Editing a minibinder against a KTSC domain-containing protein

The target was a KTSC domain-containing protein from Sphingobacteriaceae, or possibly one domain of it, with this sequence: MREFKYQLINDPRLFEVSRDINGDDELYSIFDVRLNDSHYEYLYRNNANGEYSTTPKSLFSSLEIDQFKAAIEKELNTEA

The starting design was an 89-residue minibinder: SEEEEKEKENEKYLSKIEKDIKKEAKGYKKLVKEGKANKKERRRYRRKLHKLLREIDEVLDQPNVSDKVKDKANRVAQEAIRDLREADQ

The two are predicted to dock like this:
Amino acid sequence: MREFKYQLINDPRLFEVSRDINGDDELYSIFDVRLNDSHYEYLYRNNANGEYSTTPKSLFSSLEIDQFKAAIEKELNTEA
Amino acid sequence: SEEEEKEKENEKYLSKIEKDIKKEAKGYKKLVKEGKANKKERRRYRRKLHKLLREIDEVLDQPNVSDKVKDKANRVAQEAIRDLREADQ
Repeated sequence: MREFKYQLINDPRLFEVSRDINGDDELYSIFDVRLNDSHYEYLYRNNANGEYSTTPKSLFSSLEIDQFKAAIEKELNTEA
Repeated sequence: SEEEEKEKENEKYLSKIEKDIKKEAKGYKKLVKEGKANKKERRRYRRKLHKLLREIDEVLDQPNVSDKVKDKANRVAQEAIRDLREADQ
């Protein structure tokens, strides 16, 4: 998956999403979400069921996580 | 009470995770200082820290987690996140 930019609905912030390949294992794919060239949050994709989670005390709401999920899955599918 | 025993059990588990985070960070920082932190070592380190973060999140996913446990889990998680950021340097 190539790094891509993403903007949440009704949010002025422009995030960059990249895959943290160095952290991946068989069970989880890991995505680094950056803002202004700095790490903002991690997203974890459970590869068995496609569910997404964040770090504890997440900086994103469930609605924001769902938006990132849709964007990431689109990018993953484009590179398939 | 069962609630107090579960709280103590969770706190002990989080302390173990915290110890593992500190051990991993100390070991990796030593490799960096010695010039031995290659791609393989960086990958192992990042995989371990992310795994520990998910283990913390599993504690928080339990029903009826106390505020004391939540606060400790968040503090321990922030330590691992800080270590991951430093490893990006």

The site lay across the target's strands and neighbouring loops. The strands presented Tyr28, Ile30, Tyr42 and Tyr44, along with Asp32, Arg34 and His39. Beside them were an acidic stretch from Asp20 to Asp25 and a loop carrying Thr55, Pro56 and Lys57. The binder's second helix met the acidic stretch and the tyrosines, its third reached Tyr42 and His39, and both touched the Pro56 loop.

All structures and binding effects described here were computed, not measured. Each trial edited the best design so far, called the template, and was compared with it.

Trial 1 made p.His50Ala, and the design ranked far lower. In the template, binder His50 on the second helix formed hydrogen bonds with target Asp20 and Tyr44 while resting against Ile30, Tyr42 and Tyr44. The variant could not be placed reliably on the target, so its contacts were unknown. Alanine's methyl group probably could replace neither the ring's surface nor its polar atoms.

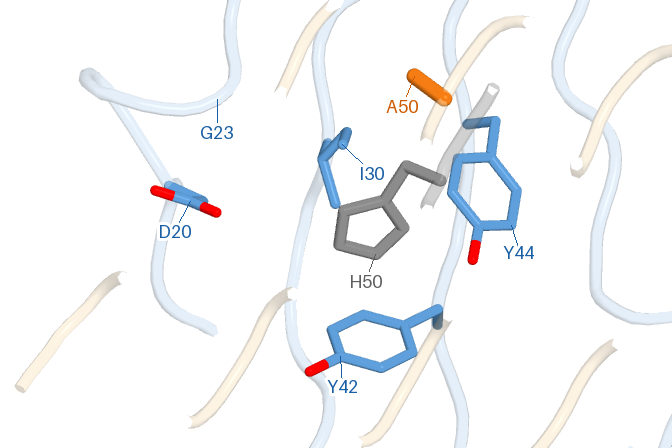
The p.His50Ala edit is shown with the old side chain in gray, the new one in orange, and target Asp20, Ile30, Tyr42 and Tyr44 in blue. Each close-up shows one of several predicted models, with close polar atoms joined by dashes; some don't hold up in repeat predictions, and the text doesn't count them.

Trial 2 combined p.Arg54His/p.Arg85His and was predicted to bind much more weakly. Binder Arg54, on the second helix, had made a salt bridge with target Asp25 and lain against Tyr28 and Tyr44. Binder Arg85, on the third helix, had touched target His39. No dependable complex emerged for the variant. Histidine is shorter than arginine and mostly neutral, so a lost salt bridge was a plausible cause, but the effects of the edits could not be separated.

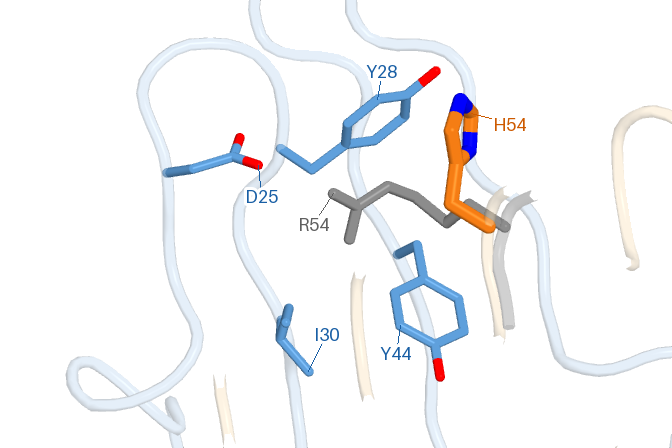
The p.Arg54His edit is shown with target Asp25, Tyr28, Ile30 and Tyr44.

With p.Arg47Ala, trial 3 ranked lower than the template. Binder Arg47 had reached from the second helix across target Gly23 and Asp25 and hydrogen-bonded to the backbone of Asp24. Alanine only grazed target Asn22 and Gly23. A long, positive side chain seemed better suited to this acidic stretch, where it could supply both a hydrogen bond and a complementary charge.

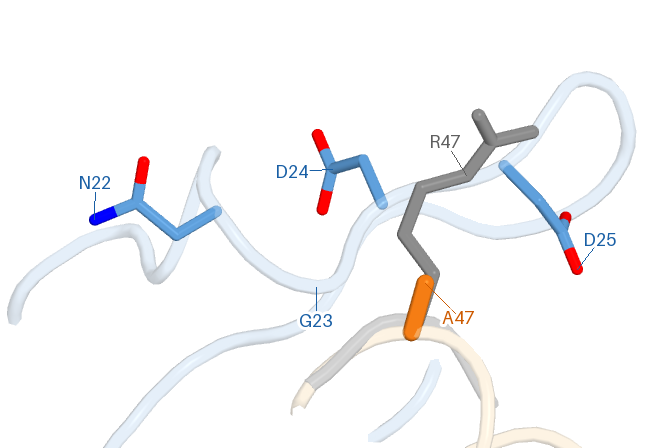
Target Asn22, Gly23, Asp24 and Asp25 are drawn around p.Arg47Ala.

Trial 4 introduced p.Arg85Asn, and the ranking was essentially unchanged. Binder Asn85 lay against target His39, as the arginine had. That contact apparently needed neither a long side chain nor a positive charge. With nothing gained, the starting design remained the template.

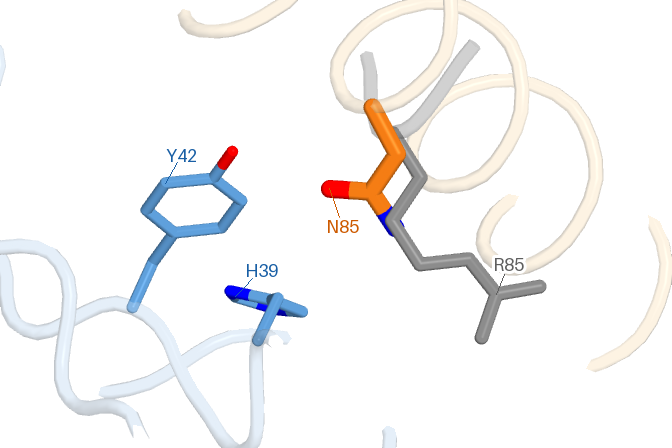
The p.Arg85Asn edit appears beside target His39 and Tyr42.

In trial 5, p.His50Trp was predicted to bind far more weakly. The variant had no trustworthy placement to compare with the histidine's position among target Asp20, Ile30, Tyr42 and Tyr44. Tryptophan retains an aromatic ring and a hydrogen-bond donor, but it is bulkier and lacks histidine's acceptor nitrogen. The result suggested that size and the arrangement of polar atoms mattered more here than aromatic character alone.

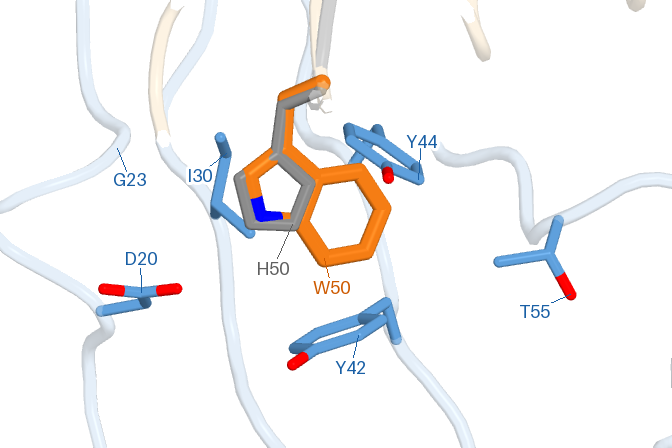
The p.His50Trp variant is laid onto the earlier design's pose, with target Asp20, Ile30, Tyr42, Tyr44 and Thr55.

Trial 6 made p.Leu53Ile, which ranked far higher and became the template. Binder Leu53, on the second helix, had only brushed target Tyr44 and Pro56, whereas isoleucine settled against Tyr44 and Thr55. Binder Asp57 also gained a contact with target Pro56. Leucine and isoleucine are isomers, but isoleucine branches closer to the backbone. That shape probably put nonpolar bulk where this surface could use it.

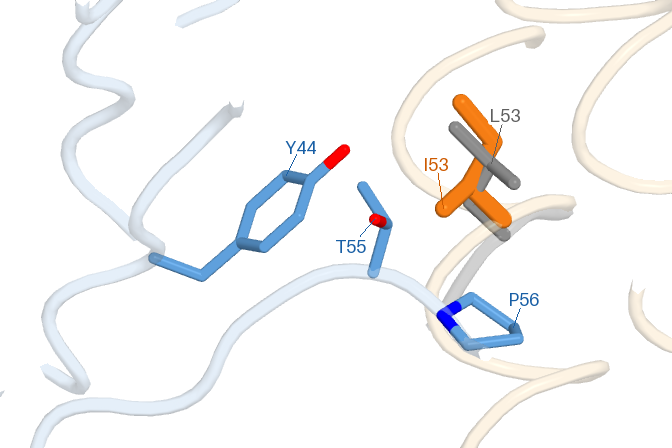
The p.Leu53Ile edit is shown with target Tyr44, Thr55 and Pro56.

The edit in trial 7 was p.Arg54Leu, and the design was predicted to bind more weakly than the new template. Binder Leu54 kept the contacts with target Tyr28 and Tyr44 but lost the salt bridge to Asp25. Arginine offers a hydrocarbon stem and a charged tip, and leucine appeared to replace only the stem.

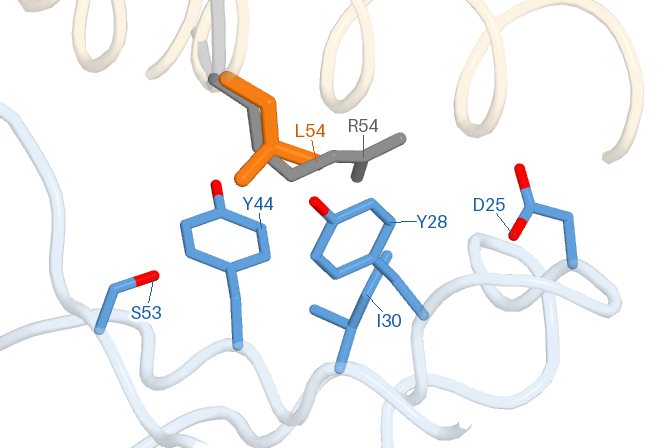
Target Asp25, Tyr28, Ile30, Tyr44 and Ser53 are drawn around p.Arg54Leu.

Trial 8 paired p.His50Arg/p.Arg85Tyr and ranked much lower. In the template, binder His50 hydrogen-bonded to target Asp20 and Tyr44, and binder Arg85 touched target His39. The variant yielded no reliable arrangement. Arginine can pair with aspartate, but its long chain may have fitted poorly in the space of a compact ring. The earlier trials made position 50 the likelier cause, although a contribution from binder Tyr85 could not be excluded.

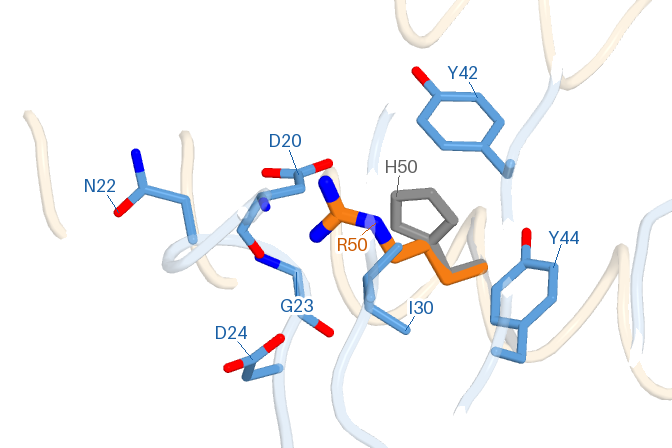
The p.His50Arg edit is overlaid on the earlier design's pose, near target Asp20, Asn22, Asp24, Ile30, Tyr42 and Tyr44.

Trial 9 paired p.Ile56Leu/p.Arg85Glu and was predicted to bind more tightly, so both edits joined Ile53 in the template. On the second helix, binder Ile56 had rested against target Pro56, which leucine scarcely reached. Binder Glu85 kept the contact with target His39. These contacts did not explain the gain. Reversing the charge at position 85 might have suited target Arg34, but neither edit was tested alone.

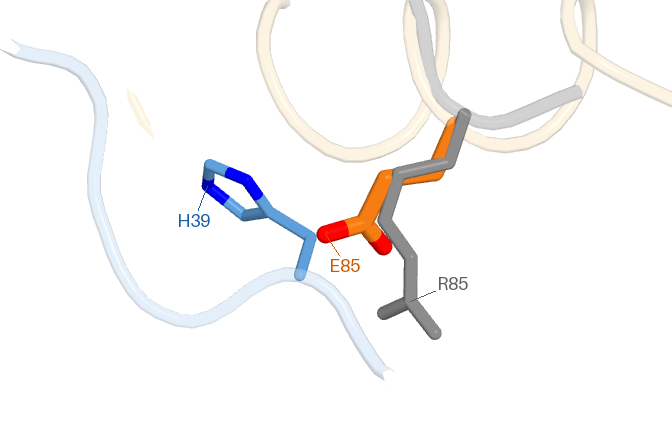
The p.Arg85Glu edit appears beside target His39.

Trial 10 repeated p.Arg54Leu on this template, and the result ranked far lower. Once again leucine stayed against target Tyr28 and Tyr44 and gave up the salt bridge with Asp25. This time binder Asp57 also lost its contact with target Pro56. That wider disturbance may have accounted for the larger penalty than in trial 7, an example of how an edit's cost can depend on the surrounding sequence.

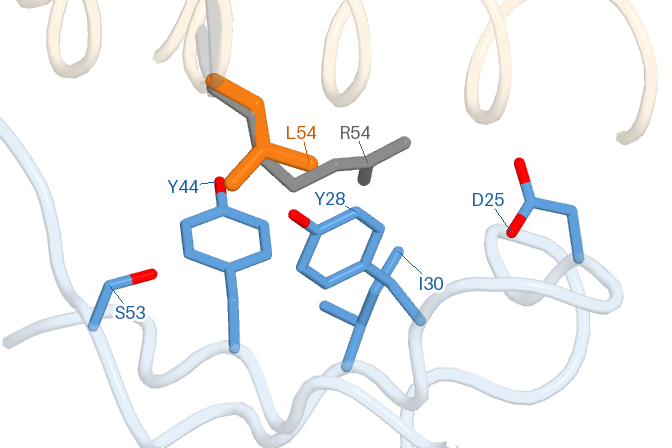
The repeated p.Arg54Leu edit is shown with target Asp25, Tyr28, Ile30, Tyr44 and Ser53.

In trial 11, p.Arg42Ile ranked higher and was carried forward. Binder Arg42, on the second helix at the edge of the interface, had made only glancing contact with target Asn22. Isoleucine sat more fully against it. Even a polar residue such as asparagine offers surface for close packing, and a compact side chain probably used that surface better than a long, flexible one.

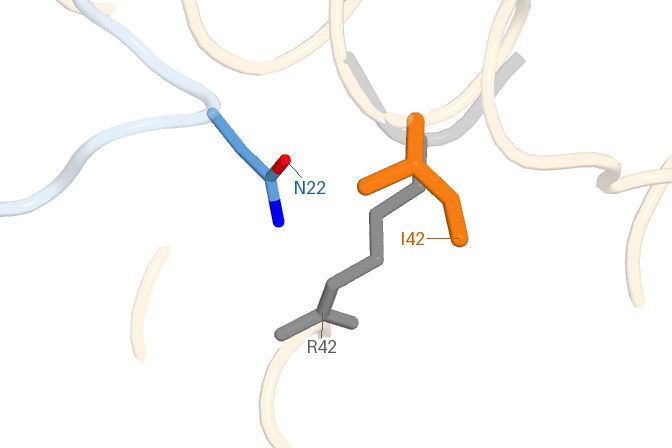
Target Asn22 is drawn beside p.Arg42Ile.

With p.Arg54Tyr, the design in trial 12 was predicted to bind much more weakly. The new tyrosine still met target Tyr28 and Tyr44, but the salt bridge with Asp25 was gone. Elsewhere, binder Ile42 parted from target Asn22, and binder Asp71 lost the salt bridge it made with target Lys57 in the template. Leucine and tyrosine had now both preserved the local packing and still ranked lower, which pointed to arginine's charge and reach as the valuable features.

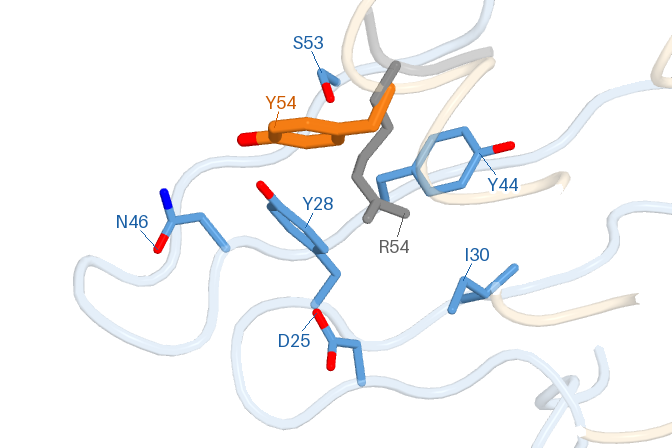
The p.Arg54Tyr edit is shown among target Asp25, Tyr28, Ile30, Tyr44, Asn46 and Ser53.

Trial 13 made p.His50Met and ranked far below the template. No convincing complex was obtained, so methionine's contacts could not be read. Its flexible, nonpolar side chain could in principle lie against target Ile30 and the tyrosines, but could not reproduce histidine's hydrogen bonds to Asp20 and Tyr44. Taken with the other replacements, this suggested that the position needed a compact ring and well-placed polar atoms together.

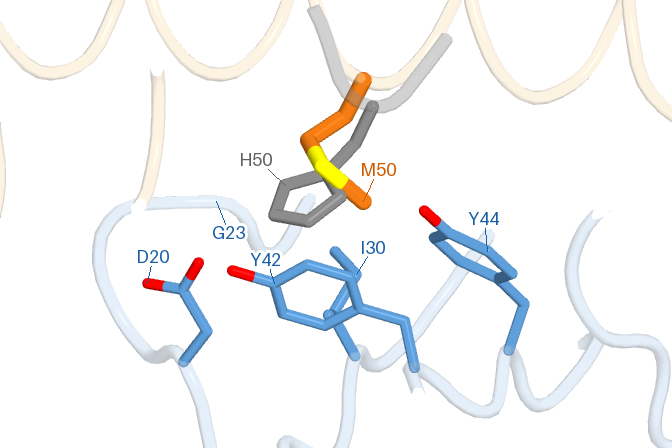
The p.His50Met variant is laid onto the earlier design's pose, with target Asp20, Gly23, Ile30, Tyr42 and Tyr44.

Trial 14 introduced p.Ile53Thr, which was predicted to bind far more weakly. Threonine touched target Tyr44 and Thr55, as isoleucine had, so the local partners alone did not explain the drop. However, binder Ile42, Asp57 and Asp71 lost their respective contacts with target Asn22, Thr55 and Lys57. Threonine branches like isoleucine but is smaller and polar, while leucine had offered the bulk with different branching. Both shape and nonpolar bulk seemed necessary to seat the binder.

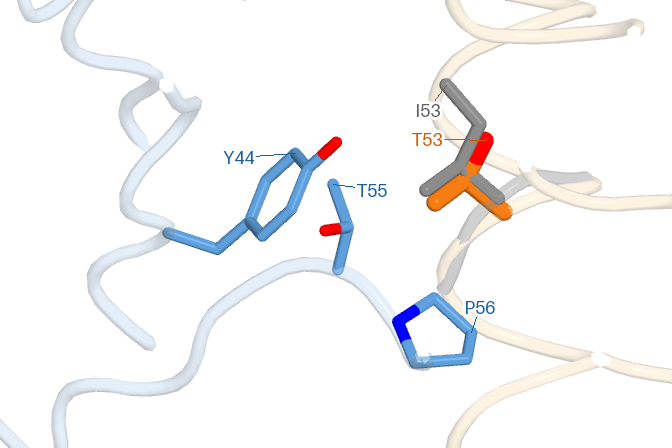
Target Tyr44, Thr55 and Pro56 are drawn around p.Ile53Thr.

The edit in trial 15, p.Arg46Glu, ranked much lower. Binder Arg46, on the second helix, had formed a salt bridge with target Asp20 and leaned against Asn22. The variant's position on the target was too uncertain to interpret. Glutamate probably turned an attraction to the acidic stretch into repulsion, although without a neutral replacement that effect could not be distinguished from simply losing the arginine.

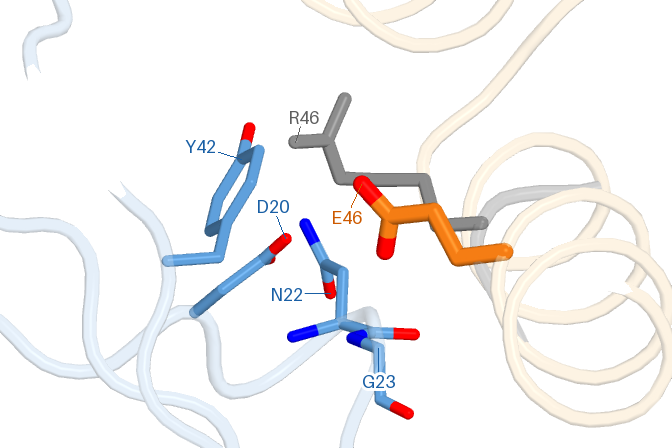
The p.Arg46Glu variant is overlaid on the earlier design's pose, with target Asp20, Asn22, Gly23 and Tyr42.

In trial 16, p.Glu85Trp ranked about level with the template and was not adopted. By this stage binder Glu85 made a salt bridge with target Arg34, hydrogen-bonded to Tyr42 and touched His39, while lying near the similarly charged Asp32. Tryptophan merely skimmed His39, and binder Asp88 gained a salt bridge with target Arg34. That substitute pairing, along with relief from repulsion by Asp32, may have offset the lost contacts.

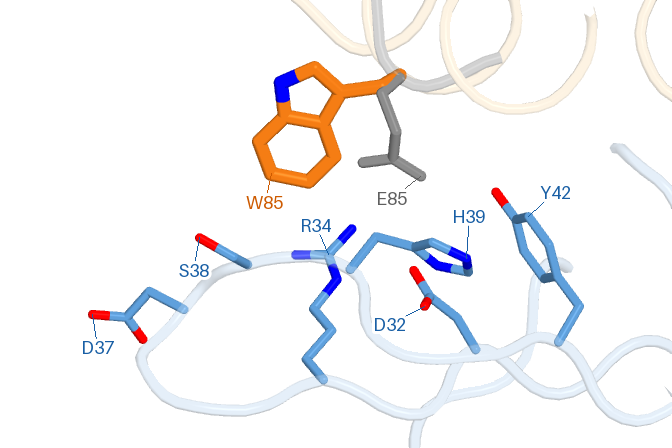
The p.Glu85Trp edit is shown with target Asp32, Arg34, His39 and Tyr42.

The best design overall came from trial 11 and carried p.Arg42Ile/p.Leu53Ile/p.Ile56Leu/p.Arg85Glu. It ranked far higher than the start, and its interface was predicted with confidence. Its sequence was: SEEEEKEKENEKYLSKIEKDIKKEAKGYKKLVKEGKANKKEIRRYRRKLHKLIRELDEVLDQPNVSDKVKDKANRVAQEAIRDLEEADQ

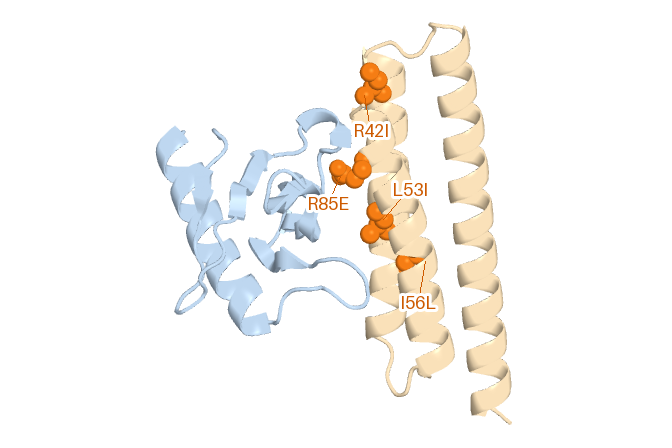
The whole final complex is shown with the target in pale blue, the binder in pale orange, and the side chains that differ from the start as orange spheres.

The predictions favored an interface carried mainly by the binder's second helix. At its centre they favored histidine at position 50, hydrogen-bonded to target Asp20 and Tyr44, and isoleucine at position 53, against target Tyr44 and Thr55. Around these they favored arginines facing the acidic stretch, with binder Arg46 meeting target Asp20, Arg47 meeting the backbone of Asp24, and Arg54 meeting Asp25. Isoleucine at binder position 42 added a useful edge contact with target Asn22.

On the binder's third helix, position 85 tolerated quite different side chains, and the gain with Glu85 was seen only together with Leu56. Other contacts, including those of binder Ile81 and Leu84 with target Tyr42, were never tested by an edit. The changes to avoid, according to the predictions, were replacing binder His50, putting a differently branched or a smaller polar residue at position 53, and removing or reversing the positive charges that faced the target's aspartates.